# Mutating a minibinder against a Pseudomonas DUF5064 protein

This site on a DUF5064 domain-containing protein from Pseudomonas poses a problem of mixed chemistry. Its helices and strands present hydrophobic side chains alongside lysines, acidic residues and polar backbone. A binder has to cover the oily surface while leaving the polar groups with either water or a suitable partner.

Target sequence: MFEPGHLHRAFSGVPGTPTGHVDVFYEVHHDAAEGTLMHFKVTGNLDGKDFTEEFDMHRDTAFNFASLIAKAVVKQGLPSAVSPIMRNHKEYDAMFEDIRKKLDAKSGEAVNLTNLEKDGL

Starting binder sequence: DDEKALEEFEKEAKEIVKSSKKNFEEGLEQLAIDFLDALQFARPGLIKPYFKVFLRYQKKLLKALQKQ

Predicted starting complex, target first:
């Protein structure tokens, strides 16, 4: 189930897949020093184990990432061996498009290598 | 396990940078596909290190592309 800013995946535990759910939240945050950031939160429960991960990316980093993934999938196809959690699903395409829209960036916008370095730390 | 998968992804990312001498755009696309492939082994709560490797090698490819 997808809605703007929130992707929810539920898994019923068919053979080879976990039981539980994963939620991906993403929102734009404006920082006085760093500018526009996107904050990601991945949380859920899989096979009885709770988890939460959070991280930020600068606007240009996040936009380029979403654009690059979309481009690679269109050109080469999504690998069939992708994790059952991340397996090729239209809701991920919707999420990546929503990420690009929320960042209000234009196609072909150059990535700031300084921001990319900071985000890769 | 997750530690071996992450190490293998970084090894693959290094190889992509080395082999992308004249087509760094194709190298970026391959890095994205290898990243997604590597995530099949990632456990919940351990996804962030895979992003860090991806961003580091993306920087190397973009820097090389800008020098052409």
């Amino acid at each position: 189930m997808f809605e703007p800013g929130h992707l929810h995946r539920a898994f019923s535990g068919v053979p080879g897949t976990p039981t539980g759910h994963v939620d991906v939240f993403y929102e734009v945050h404006h920082d006085a020093a760093e500018g526009t950031l996107m904050h990601f939160k991945v949380t859920g429960n899989l096979d009885g184990k709770d988890f939460t991960e959070e991280f930020d990316m600068h606007r240009d980093t996040a936009f380029n990432f979403a654009s690059l993934i979309a481009k690679a999938v269109v050109k080469q196809g999504l690998p069939s061996a992708v994790s059952p959690i991340m397996r090729n699903h239209k809701e991920y395409d919707a999420m990546f498009e929503d990420i690009r829209k929320k960042l209000d960036a234009k196609s072909g916008e150059a990535v700031n290598l300084t921001n990319l370095e900071k985000d890769g730390l | 396990d997750d530690e071996k998968a992450l190490e293998e992804f970084e090894k693959e990312a290094k190889e992509i940078v080395k082999s992308s001498k004249k087509n760094f755009e194709e190298g970026l696309e391959q890095l994205a596909i290898d990243f997604l492939d590597a995530l099949q082994f990632a456990r919940p709560g351990l996804i962030k290190p895979y992003f860090k490797v991806f961003l580091r090698y993306q920087k190397k490819l973009l820097k090389a592309l800008q020098k052409q």

The binder has 68 residues. Its second helix lies against target L68, I69 and K75, a loop reaches target F51 and E53, and its third helix runs from target F55 toward L113 and L116. All structures and binding effects here are computed, and none has been tested by experiment. Mutations always refer to the binder.

1. Up, down or flat: how does I33V affect binding? Prediction: Flat. In the second helix, binder I33 touches target A72, Q76 and P79, while the shorter valine keeps only Q76. The other contacts seem to contribute little. The starting binder remains the best design so far.

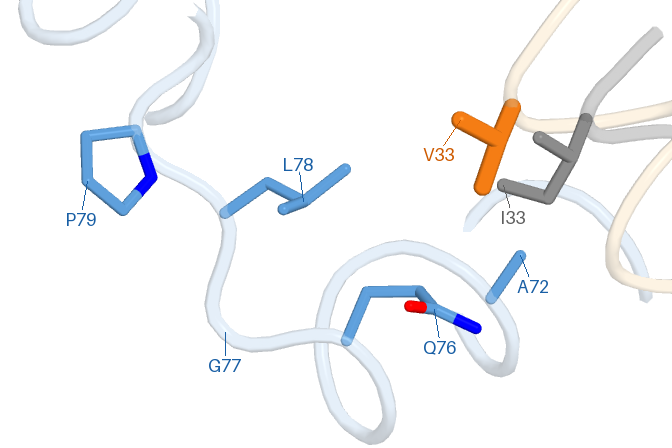
I33V near target A72, Q76 and P79, with the old side chain in gray, the new one in orange and target residues in blue. Dashes in these pictures mark polar contacts in a single prediction; the text goes by what most predictions agree on, which may be fewer bonds.

2. Does P44M+I47L give better affinity than the best design so far? Prediction: No, far poorer affinity. Binder P44, in the loop, rests on target L46 and F51, and the backbone of binder I47, at the start of the third helix, hydrogen-bonds to target E53. The mutant cannot be placed reliably on the target, and this pair alone cannot show which mutation is responsible. It is dropped.

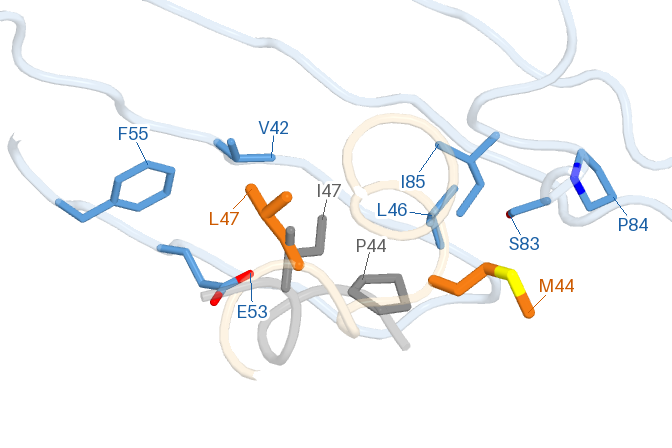
P44M+I47L in an overlay with target V42, L46, E53 and I85.

3. Should we expect A32G to boost binding? Prediction: No, expect a decline. Binder A32, in the second helix, sets its methyl group against target L68, and with glycine the binding position becomes uncertain. Glycine removes that group and tends to loosen helices, and either effect could be the cause. Alanine stays.

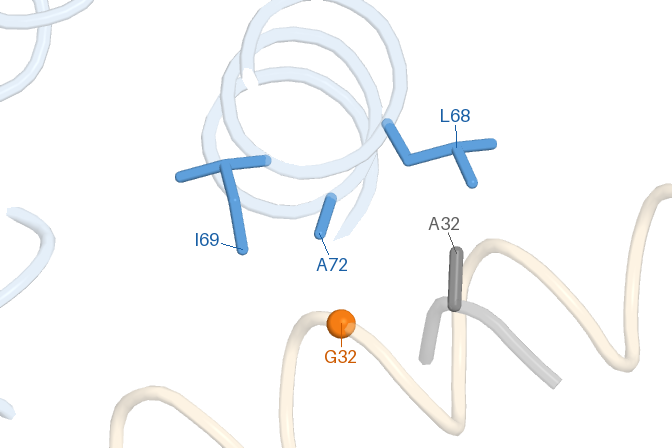
A32G beside target L68, I69 and A72.

4. Does binding go up, go down or stay flat with F51V+Q58M? Prediction: Up. Both sites are in the third helix. Binder F51 contacts target F55, M57 and F65; valine keeps only F55, while binder L55 picks up the others. Binder Q58 hydrogen-bonds to target N64 and touches L116, whereas methionine lies against N64 and L68. The nonpolar surfaces may fit better, outweighing losses that include the salt bridge from binder K59 to target E117. Neither mutation can be credited alone, and both carry forward.

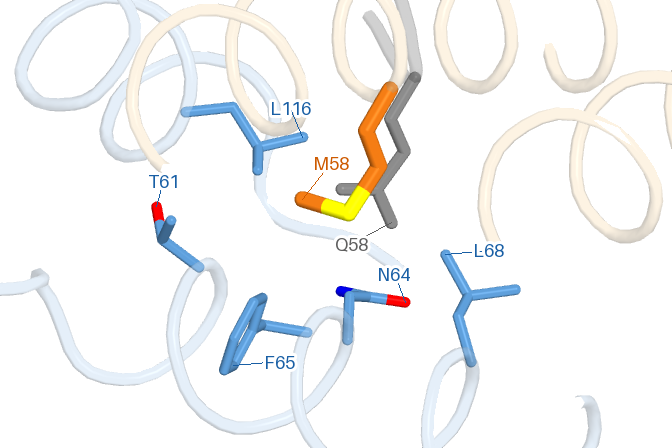
Q58M among target N64, F65, L68 and L116.

5. Does V51I improve on the affinity of the best design so far? Prediction: No, affinity is much poorer. Binder V51 touches target F55, but the isoleucine mutant has no dependable bound arrangement. Size alone is an unlikely reason, since the larger phenylalanine fits in the starting binder. Isoleucine's shape may suit the repacked surroundings poorly. Valine stays.

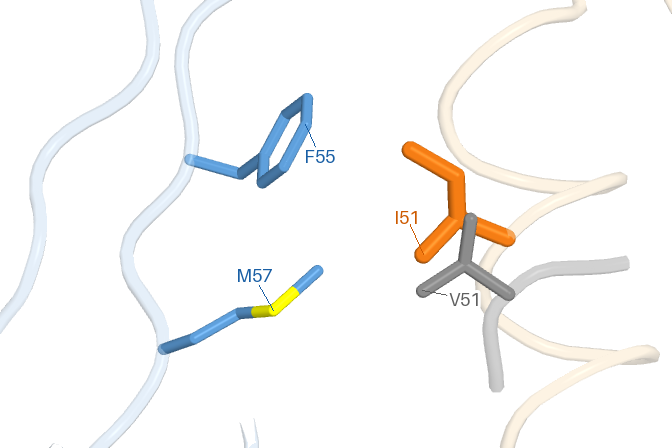
V51I next to target F55 and M57.

6. Is M58A likely to boost binding? Prediction: No, expect a decline. Binder M58 rests against target N64 and L68, while alanine only grazes L68 and L116. Binder A32 also loses target L68, and binder V51 loses target F55, although the salt bridge to target E117 returns. The long side chain appears to help seat its neighbors, and methionine is retained.

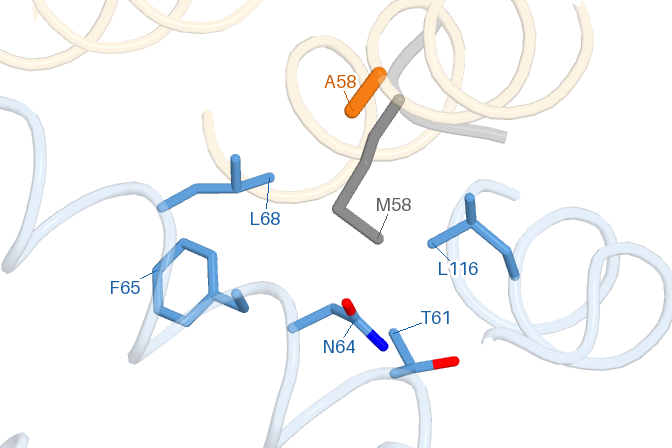
M58A facing target N64, L68 and L116.

7. Up, down or flat: what does K48E do to binding? Prediction: Down. At this third-helix position, both residues make a backbone hydrogen bond to target E53 and touch F55. Glutamate, however, brings a negative charge close to that of E53, so repulsion is a plausible cause. Binder L36 also loses contact with target M86. Lysine stays.

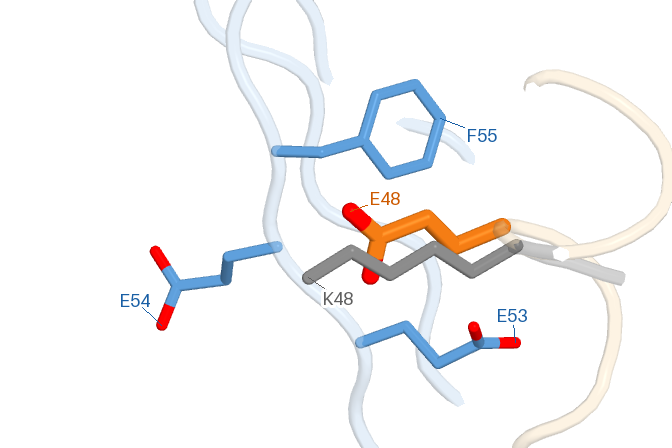
K48E alongside target E53, E54 and F55.

8. Does Q40E give better affinity than the best design so far? Prediction: Yes, better affinity. In the second helix, binder Q40 touches target S83, and glutamate shifts to P84. Binder K52 also regains target G120. The mutation adds charge with little change in size, and these small contact shifts do not clearly explain the gain. Q40E carries forward.

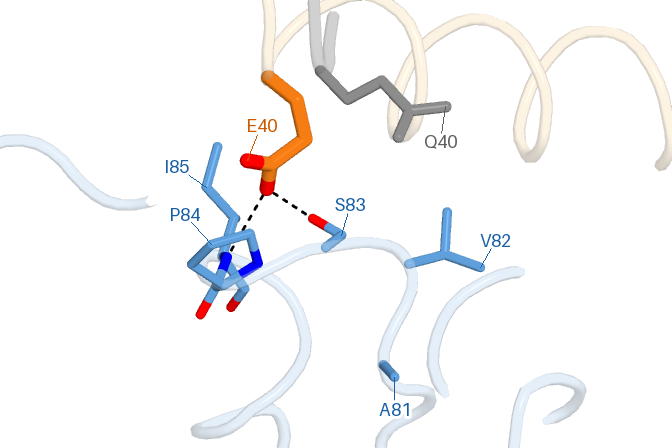
Q40E near target S83, P84 and I85.

9. Should we expect a boost from A32V+Q66M? Prediction: No, expect a steep decline. Binder A32 now just brushes target L68, I69 and A72, and binder Q66, late in the third helix, scarcely reaches target V111 and L113. Modeling finds no convincing placement for the mutant. A branched valine may crowd the target helix, but Q66M could also contribute. Both are discarded.

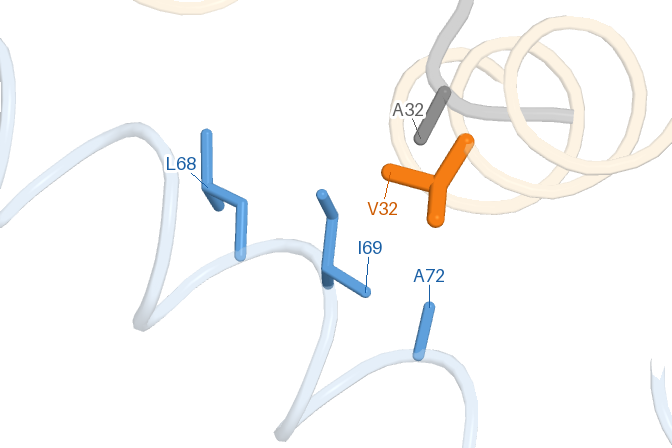
A32V opposite target L68, I69 and A72.

10. Is binding up, down or flat with L62R? Prediction: Sharply down. Binder L62, in the third helix, makes a hydrophobic contact with target V111. With arginine the complex is too uncertain to read, perhaps because a long, charged side chain suits this nonpolar spot badly. Leucine stays.

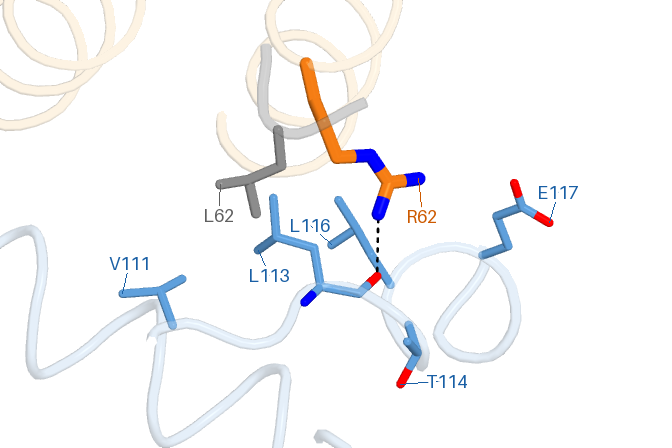
L62R near target V111, L113 and L116.

11. Does I33A raise affinity above that of the best design so far? Prediction: No, about equal affinity. Both side chains only skim target A72 and Q76, and binder I47 gains a contact with target V42. Together with I33V, this suggests that position 33 needs little bulk. The mutation is not adopted.

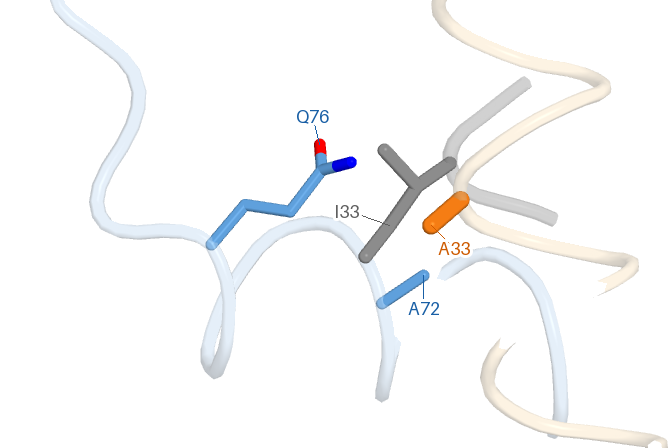
I33A beside target A72 and Q76.

12. Should L28V be expected to strengthen binding? Prediction: No, expect a large decline. Both residues reach target L68 from the second helix, but other contacts disappear. Binder F54 loses target L68, binder M58 loses target N64, and binder L46 loses its backbone hydrogen bond to target E53. The shorter, branched valine may alter how the whole binder sits. Leucine is kept.

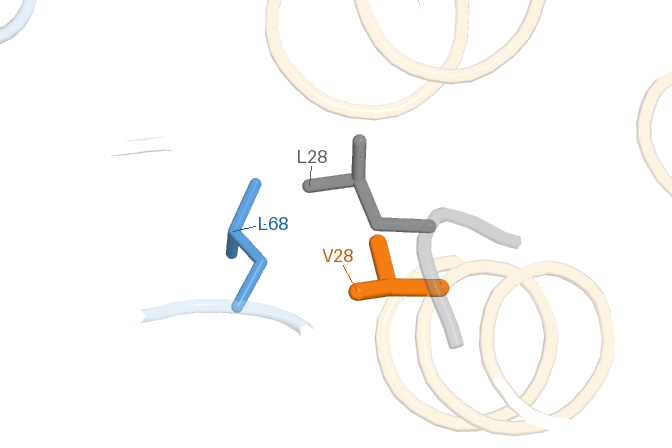
L28V next to target L68.

13. Up, down or flat: how does A32W+P49A affect binding? Prediction: Far down. Binder A32 lightly touches target L68, I69 and A72, and binder P49, early in the third helix, grazes target E53. No trustworthy complex emerges for the mutant. Tryptophan is probably too bulky for the gap, though replacing proline could also reshape the nearby turn. Neither mutation is kept.

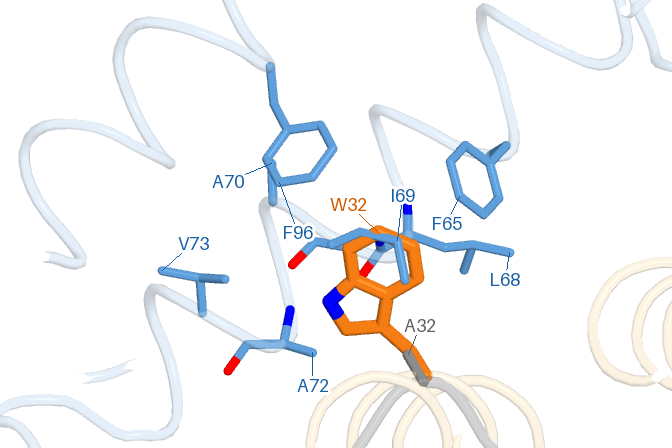
A32W in an overlay with target F65, L68, I69 and A72.

14. Does P44M alone give better affinity than the best design so far? Prediction: Yes, better affinity. The loop proline contacts target L46 and F51, whereas methionine reaches target V22. Binder I47 gains target V42, binder E29 gains target K71, and binder K48 settles against target E53, although binder L46 loses its hydrogen bond there. A flexible hydrophobic side chain seems to suit these strands. This casts suspicion on I47L in mutant 2, though the surrounding sequence has since changed. P44M carries forward.

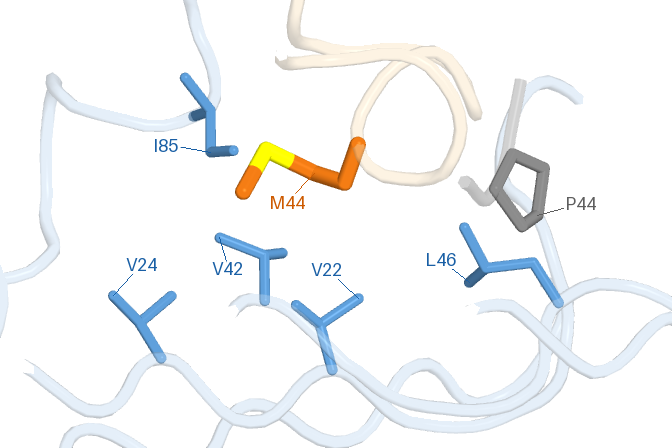
P44M in an overlay with target V22, V24, V42 and L46.

15. Should we expect L39I to boost binding? Prediction: No, expect a severe decline. Binder L39, in the second helix, makes only glancing contact with target I85, yet the mutant's position on the target is unresolved. That contact does not explain the loss; branching near the backbone may disturb the binder's own packing. Leucine stays.

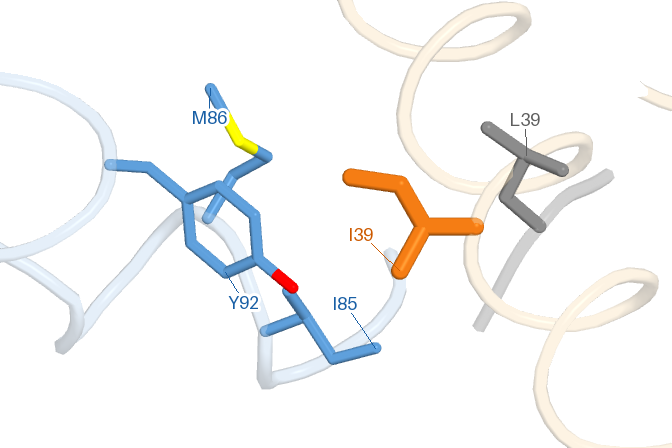
L39I near target I85, M86 and Y92.

16. Does G45L send binding up, send it down or leave it flat? Prediction: Steeply down. Binder G45, in the loop, sits at the edge of contact with target L46, F51 and E53. The leucine mutant yields no reliable complex. The turn may need glycine's backbone freedom, or may lack room for a side chain. Glycine stays.

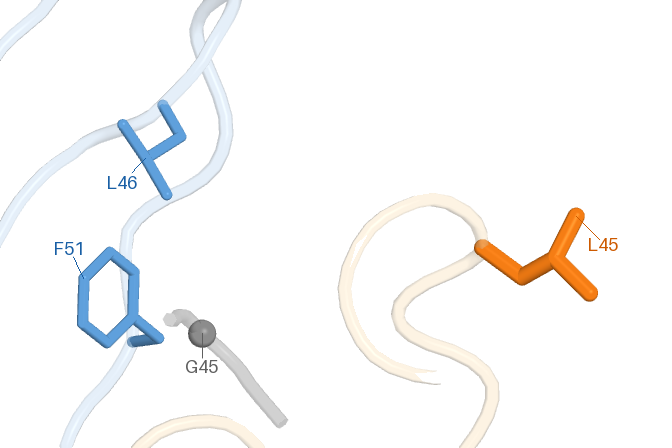
G45L in an overlay with target L46 and F51.

The best design overall is Q40E+P44M+F51V+Q58M. It is predicted to bind far better than the starting binder, and its interface is modeled with confidence.

Final binder sequence: DDEKALEEFEKEAKEIVKSSKKNFEEGLEQLAIDFLDALEFARMGLIKPYVKVFLRYMKKLLKALQKQ

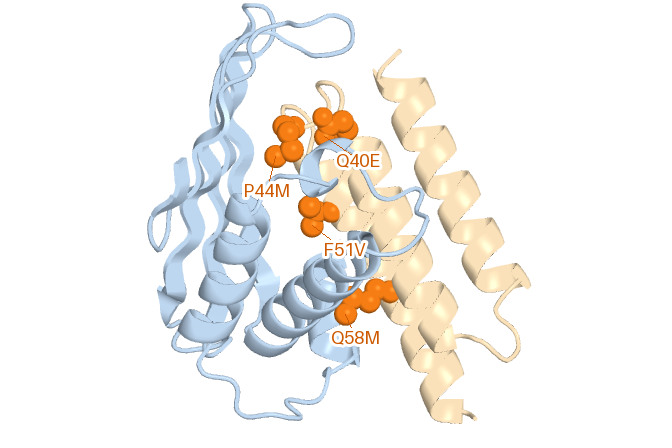
The whole final complex, with the target in pale blue, the binder in pale orange and side chains that differ from the start as orange spheres.

The predictions favor a hydrophobic binder face over target F65, L68 and I69, supplied by binder L28, A32, F35, L36, F54 and M58. Further hydrophobic contacts join binder M44 to target V22, binder V51 to target F55, binder L55 to target M57 and L116, and binder L62 to target V111. Side chains with reach appear useful at binder positions 28, 44 and 58, while the benefit of valine at 51 is seen only together with M58.

Around this face, the models favor binder K48 beside target E53, which also forms hydrogen bonds with the backbone of binder I47 and K48. They also favor binder E40, which in the final complex hydrogen-bonds to the backbone of target I85. Binder position 33 tolerates smaller residues.

In the binder, the predictions favor keeping glycine at 45 and alanine at 32, although larger residues at 32 appear only in paired mutations. They argue against a negative charge at 48, arginine at 62, and the seemingly mild substitutions L28V, L39I and V51I.